# Side-chain replacements in a nanobody directed at FliS

The target is FliS, a bacterial chaperone for flagellin. The site is a helical surface that combines a cluster of arginines, a hydrophobic patch and flanking glutamates. All structures and effects described here are computer predictions, and none has been measured in the laboratory.

Target sequence: MKSDGKVPSYLEQEVMSWSKEKIILKMYDLFIVSCKRGDVPKMSRVLVELMGSLNFEYEETATRLYRLYEYCQRCIFQRRFDEALNIIQELRSSWAKAFNLE

Starting nanobody, numbered sequentially along the chain: QVQLQESGGGSVQAGGSLRLSCVASGSISNIVVMDWYRQAPGKQRELVAGITRSGSADYGDFVKGRFTISRDNAKNTVYLQMDSLKPEDTAVYYCAALSLLPGGRIYMYWGHGTQVTVSS

Predicted structure:
């Protein structure tokens, strides 16, 4: 998180009220928007954050999800945006369903 | 609960082909990706290929275009077409499913595996 200024009270309060599950869903949303805009640096940063959020206590599942995000990373650097988008949209849909969000 | 049933393993000579099948049943709507893994004696289990519900596929580096993963959503079945088989492809091949379960748990279901033996 950058520290080049205070986060507005409304934004800071809204983010602090979010559950872990909602934060992941919003990261998927941010990836999707960035992908439609062709913003590779932002897409890459979101994927790095998603990889960093994994809980390796469940090593096999975390590793598999990590590889899926890593595959998306390769796709966006190879300009295969549609393929990465499909994967992230499917993950978003499954995540929303699993947590009964939106 | 997801159940995975592999079939299609067996013995072939080098240069031959096999087609593996994996049928999924149970809570299949929660599956986000279905995979094939393999494990040779004394080696770590490694990802061969995976495929999402929409058909996006990724492959392990050693595959080099020799294997193709595909799926039939109507039959809840994933296939691994293995061509130009080499003795180093000898392994137990496992079907796996990565699922997002209600309550947000992420779980990997595994089949029992099917033996593939490639003789020189």
């Amino acid at each position: 998180m950058k520290s080049d200024g205070k986060v507005p009270s409304y934004l800071e309060q809204e983010v602090m009220s979010w559950s872990k599950e909602k934060i992941i869903l919003k990261m998927y949303d941010l990836f999707i928007v960035s992908c439609k805009r062709g913003d590779v640096p932002k897409m890459s940063r979101v994927l790095v954050e998603l990889m960093g959020s994994l809980n390796f206590e469940y090593e096999e599942t975390a590793t598999r999800l990590y590889r899926l995000y890593e595959y998306c990373q390769r796709c966006i650097f190879q300009r295969r945006f549609d393929e990465a988008l499909n994967i992230i949209q499917e993950l978003r849909s499954s995540w929303a369903k699993a947590f009964n969000l939106e | 609960q997801v159940q995975l049933q592999e079939s299609g393993g067996g013995s072939v000579q080098a240069g031959g082909s096999l087609r593996l099948s994996c049928v999924a049943s149970g809570s299949i709507s929660n599956i986000v990706v279905m995979d094939w893994y393999r494990q040779a004696p004394g080696k770590q289990r490694e990802l061969v290929a995976g495929i999402t519900r929409s058909g996006s596929a990724d492959y392990g580096d050693f595959v080099k275009g020799r294997f193709t993963i595909s799926r039939d959503n109507a039959k809840n079945t994933v296939y691994l077409q293995m061509d130009s088989l080499k003795p180093e492809d000898t392994a137990v091949y496992y079907c796996a499913a990565l699922s997002l379960l209600p309550g947000g748990r992420i779980y990997m279901y595994w089949g029992h595996g099917t033996q593939v033996t490639v003789s020189s």

In the starting model, the nanobody's CDR1 meets target R64, CDR2 lies against target Y71, R74, I87 and E90, and CDR3 covers target T61, L65, S94 and W95. Framework residues reach target E60 and R67. Each trial makes one replacement in the working design, the best nanobody up to that point, and is compared with it.

## 1. T52->S

The CDR2 replacement T52->S is expected to reduce affinity sharply. Threonine only grazes target I87 and E90, yet with serine the nanobody can no longer be placed reliably. The missing methyl group may fill space or support the loop, but such light contacts do not explain so large an effect. T52 stays.

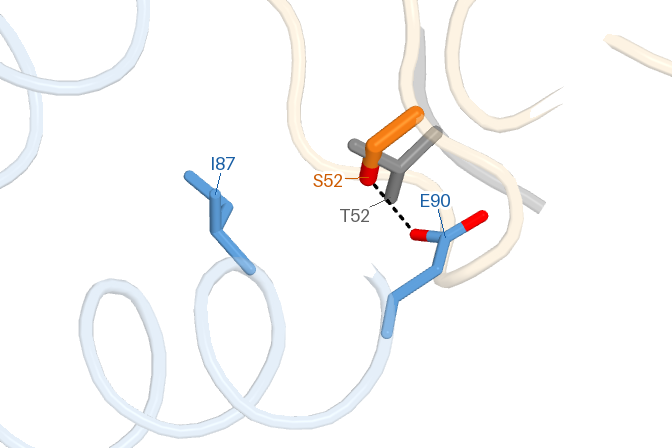
T52->S beside target I87 and E90, with the old side chain in gray, the new one in orange and target residues in blue. Throughout, dashed lines are the polar contacts of just the one model drawn; some don't hold up in repeat predictions, and the text doesn't count them.

## 2. D58->T

With D58->T in CDR2, the modelled interaction gets weaker. Aspartate rests against target Y71 and forms a salt bridge with target R74, whereas threonine keeps only the tyrosine contact. Backbone hydrogen bonds from nanobody R53, A57 and G103 to target E90, Y71 and A98, respectively, also disappear. Removing a negative charge beside an arginine is a likely cause, and the replacement is dropped.

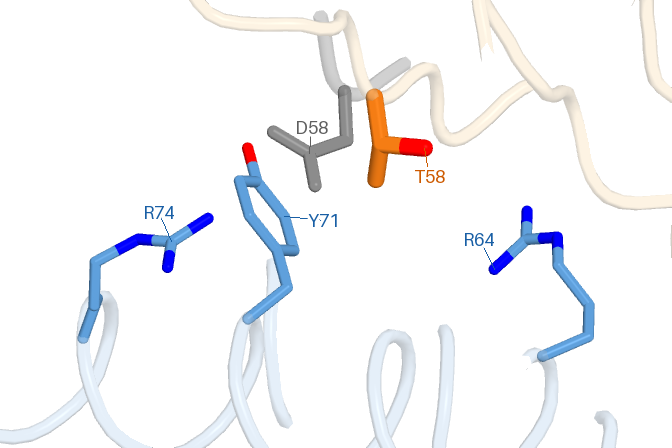
D58->T with target R64, Y71 and R74.

## 3. L100->S

In CDR3, L100->S is predicted to be deleterious. Leucine lies against target S94 and W95. With serine the nanobody adopts a different pose, in which this residue merely brushes target F56. A small polar side chain probably cannot hold the loop against the nonpolar tryptophan ring. The working design keeps leucine.

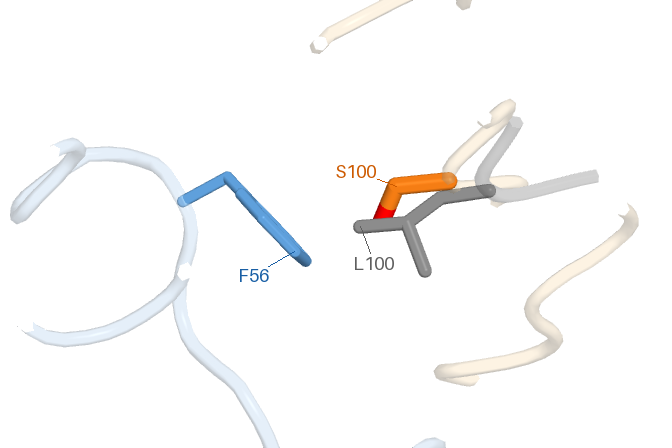
L100->S near target F56, with the old nanobody laid onto the new pose.

## 4. D58->E

D58->E in CDR2 is expected to enhance affinity. Glutamate preserves aspartate's contact with target Y71 and its salt bridge to target R74. It also forms salt bridges with target R64 and R67 and lies along the latter. The extra methylene appears to carry the same charge farther into the arginine cluster, outweighing the loss of backbone hydrogen bonds from nanobody R53 to target E90 and from nanobody G103 to target A98. E58 enters the working design.

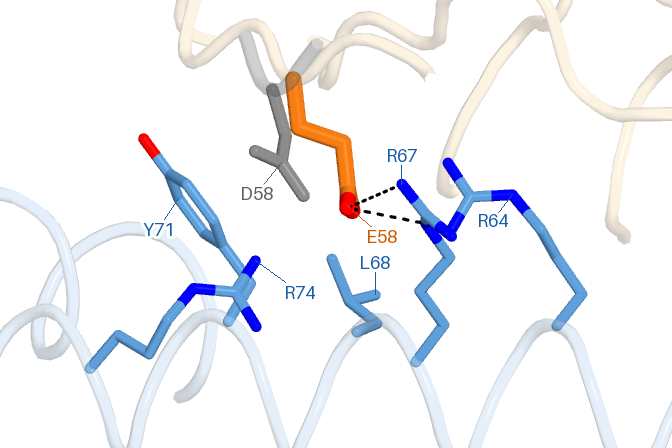
D58->E among target R64, R67, L68, Y71 and R74.

## 5. V33->A

A large predicted loss follows V33->A in CDR1. Valine sits against target R64, which alanine hardly reaches. Nanobody L47 and S56 lose their contacts with target R67 and I87, and nanobody S54 loses a hydrogen bond to target E90, although nanobody P102 now meets target A98. Valine's bulk may help seat both the arginine and the neighboring parts of the nanobody. V33 is retained.

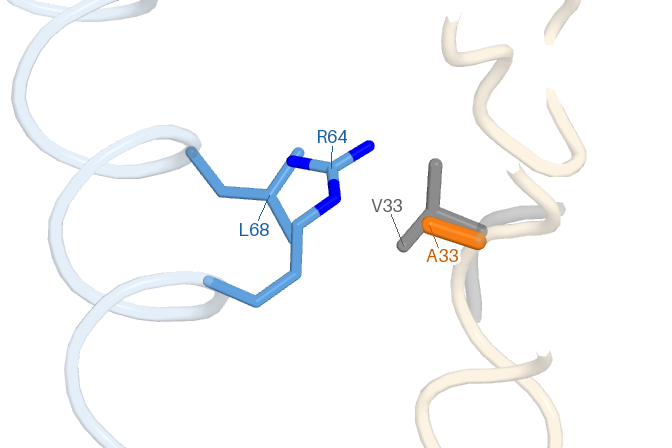
V33->A with target R64 and L68.

## 6. D35->S

The replacement D35->S in CDR1 is predicted to be strongly deleterious. Aspartate lies against target R64 and forms a salt bridge with it, while the serine variant yields no dependable model of the complex. Serine is shorter and uncharged, which suggests that a well-placed carboxylate here anchors the nanobody. The working design is unchanged.

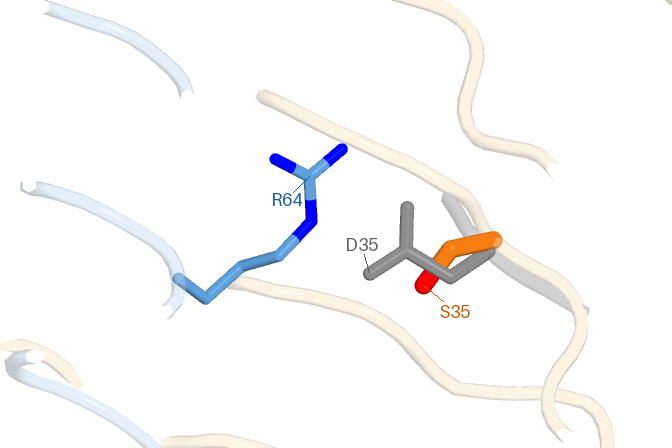
D35->S beside target R64, with the variant laid onto the earlier design's pose.

## 7. E58->W

The modelled interaction gets much weaker with E58->W in CDR2. Glutamate pairs with target R64, R67 and R74 and touches target Y71, but with tryptophan the nanobody's position becomes uncertain. An aromatic ring can in principle stack with arginine or tyrosine. Here it probably fails to make up for the lost charge, and it may also be too bulky. E58 stays.

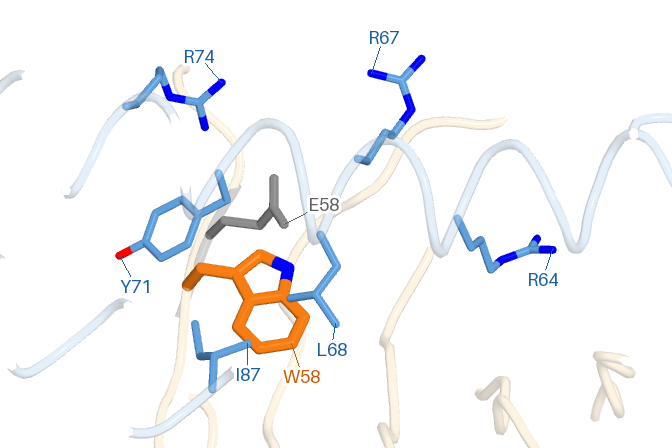
E58->W with target R64, R67, L68, Y71, R74 and I87.

## 8. T52->F

T52->F in CDR2 is predicted to be neutral. Where threonine skims target I87 and E90, phenylalanine makes fuller contact with both and with target L68. Nanobody L100 gains a contact with target A98, and nanobody G103 and W110 gain hydrogen bonds to target A98 and E60, while nanobody S56 parts from target I87.

Taken with the serine result, this suggests that the position needs some nonpolar bulk but profits little from more. The replacement is not carried forward.

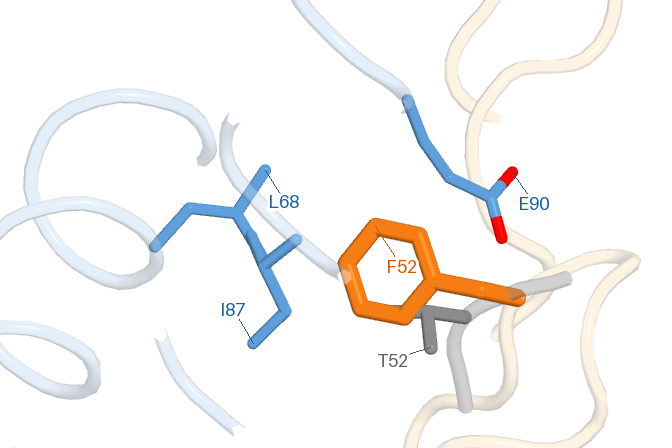
T52->F with target L68, I87 and E90.

## 9. L101->T

Predicted affinity is essentially unchanged by L101->T in CDR3. Leucine has only glancing contact with target W95 and A98, and threonine with A98 alone. Changes elsewhere run both ways: for example, nanobody G103 gains a backbone hydrogen bond to target A98, while nanobody E58 loses its salt bridge to target R74. The side chain at 101 seems peripheral, and leucine remains.

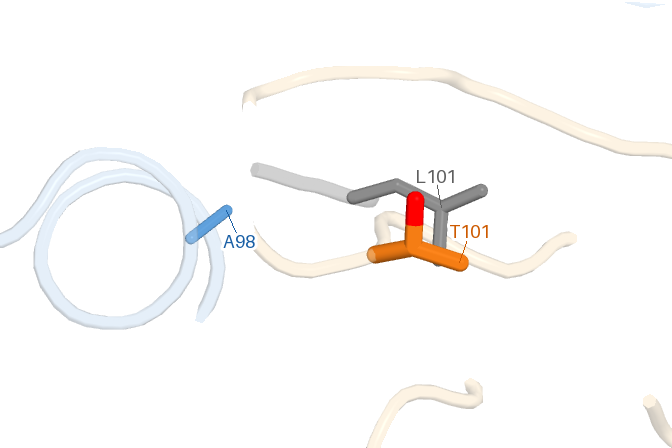
L101->T beside target A98.

## 10. L100->F

L100->F in CDR3 brings a large predicted gain. Phenylalanine keeps leucine's contacts with target S94 and W95 and extends to target L65 and L91. The broad ring probably fills this hydrophobic patch more completely, a reading that also fits the predicted loss with serine.

Target E60 gains a contact with nanobody M108 and a hydrogen bond with nanobody W110, while the salt bridge from nanobody E58 to target R74 is lost. F100 joins E58 in the working design.

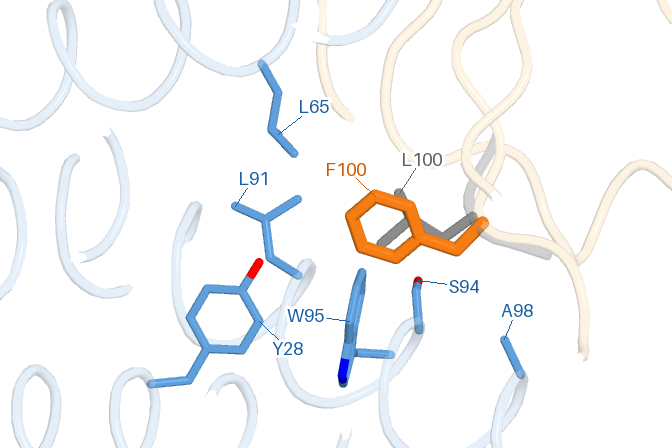
L100->F among target Y28, L65, L91, S94, W95 and A98.

## 11. V33->I

With V33->I in CDR1, the modelled interaction is about as strong as before. Valine rests on target R64, whereas the larger isoleucine makes only light contact with target R64 and L68. Nanobody L47 gains a contact with that arginine as nanobody L98 loses one, and nanobody V32 separates from target L91. Either branched side chain seems to supply the bulk that alanine lacks. Valine is kept.

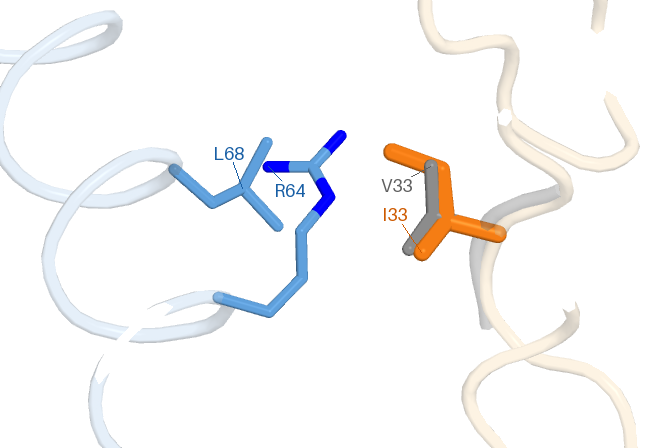
V33->I with target R64 and L68.

## 12. Y107->W

The CDR3 replacement Y107->W is expected to have little effect on affinity. Both rings are only marginally in contact with target T61, so the larger one appears to find no additional surface to cover. The salt bridge between nanobody R45 and target E60 disappears without evident cost. Y107 stays.

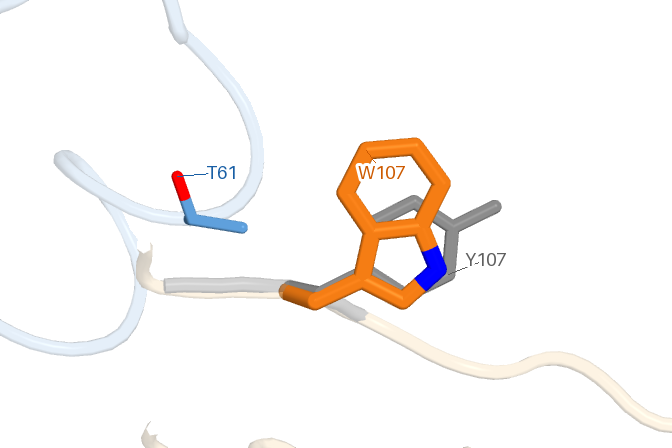
Y107->W beside target T61.

## 13. D35->E

D35->E in CDR1 is expected to reduce affinity greatly. Aspartate forms a close ion pair with target R64, and although glutamate carries the same charge, the variant has no well-defined placement on FliS. The added length that suits position 58 probably pushes the carboxylate out of register here, so charge alone appears insufficient. D35 is retained.

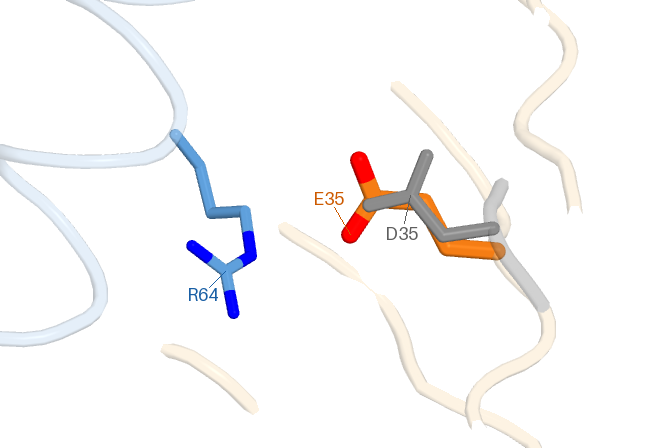
D35->E beside target R64.

## 14. Y107->S

Neither a gain nor a loss is predicted for Y107->S in CDR3. Serine, like tyrosine, just brushes target T61, and elsewhere nanobody V32 loses contact with target L91. Since the ring can be enlarged or removed with little consequence, it probably contributes little to the interface. The working design keeps tyrosine.

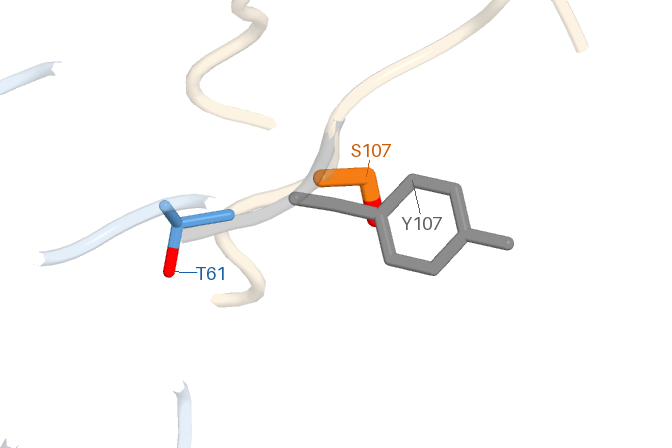
Y107->S beside target T61.

## 15. Y59->W

In CDR2, Y59->W is predicted to be neutral. The backbone hydrogen bond between nanobody Y59 and target R67 gives way to a faint contact between tryptophan and target Y71. Nanobody L47 and T52 settle against target R64 and E90, while nanobody V32, V33 and R45 lose their interactions with target L91, R64 and E60, respectively. These shifts may offset one another. The replacement is not adopted.

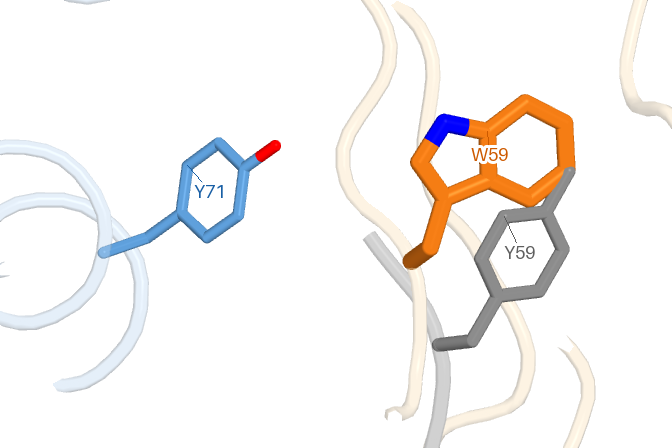
Y59->W beside target Y71.

## 16. D35->M

D35->M in CDR1 gives a large predicted loss. Methionine cannot reproduce aspartate's salt bridge to target R64, and no trustworthy arrangement of the complex emerges. With small polar, longer acidic and hydrophobic replacements all disfavored, the position seems to need both the charge and the short reach of aspartate. D35 stays.

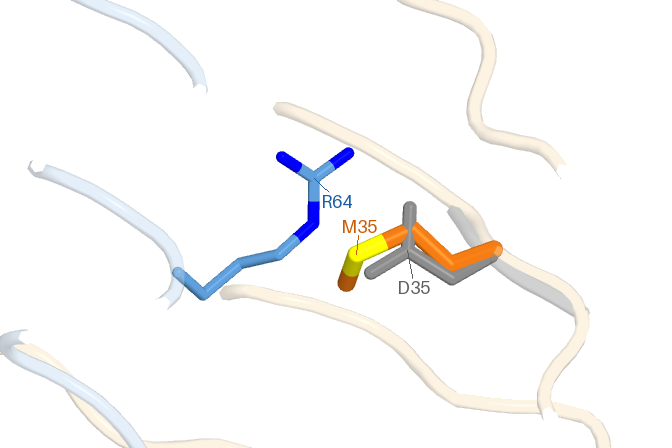
D35->M beside target R64, with the variant laid onto the earlier design's pose.

## 17. I106->R

The modelled interaction gets far weaker with I106->R in CDR3. Isoleucine nestles against target T61 and W95, whereas the arginine variant cannot be positioned with any certainty. A long, charged side chain is probably costly to bury on this largely nonpolar surface. I106 is kept.

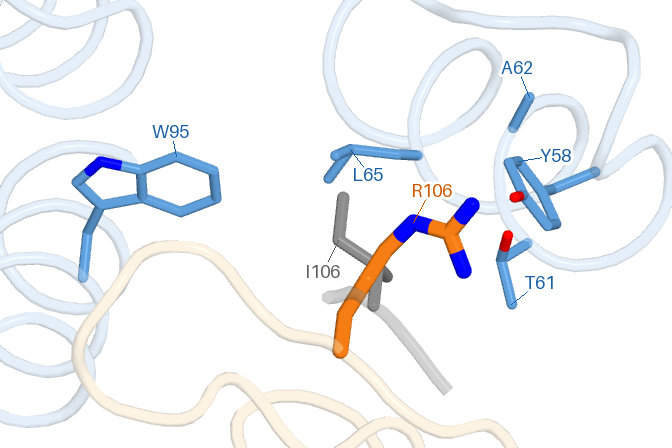
I106->R with target Y58, T61, A62, L65 and W95, the variant being laid onto the earlier design's pose.

## The resulting design

The best design overall carries D58->E and L100->F. It shows a large predicted gain over the starting nanobody, and its interface is modelled with confidence.

Final sequence: QVQLQESGGGSVQAGGSLRLSCVASGSISNIVVMDWYRQAPGKQRELVAGITRSGSAEYGDFVKGRFTISRDNAKNTVYLQMDSLKPEDTAVYYCAALSFLPGGRIYMYWGHGTQVTVSS

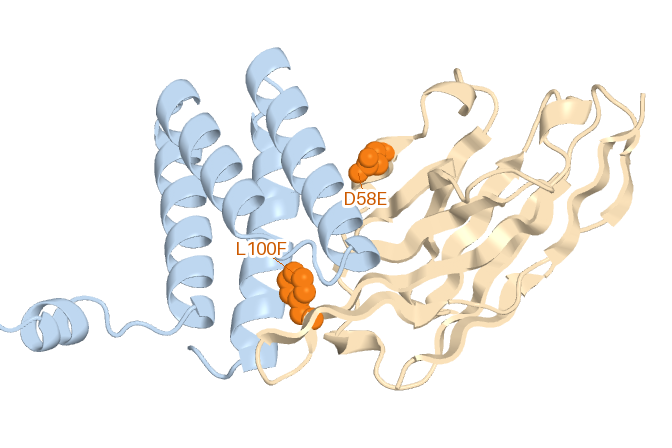
The whole final complex, with FliS in pale blue, the nanobody in pale orange and the side chains from D58->E and L100->F as orange spheres.

## What FliS wants from a binder

At the target's arginines, the predictions favor acidic side chains matched to the distance they must span. Nanobody position 35 calls for aspartate against target R64, while position 58 does best with glutamate, which reaches target R64 and R67 and rests on target Y71.

At the hydrophobic patch, they favor nonpolar bulk: phenylalanine at nanobody position 100 against target L65, L91 and W95, and isoleucine at 106 against target T61 and W95. In support, nanobody position 33 suits valine or isoleucine. Position 52 accepts phenylalanine or threonine, the latter hydrogen-bonding to target E90 in the final model. The replacements tried at nanobody positions 59, 101 and 107 make little predicted difference.

The predictions argue against replacing nanobody D35, even with glutamate, removing the charge at 58 or putting arginine at 106. They also disfavor shrinking the side chains at 33, 52 or 100, even where the existing contact looks slight.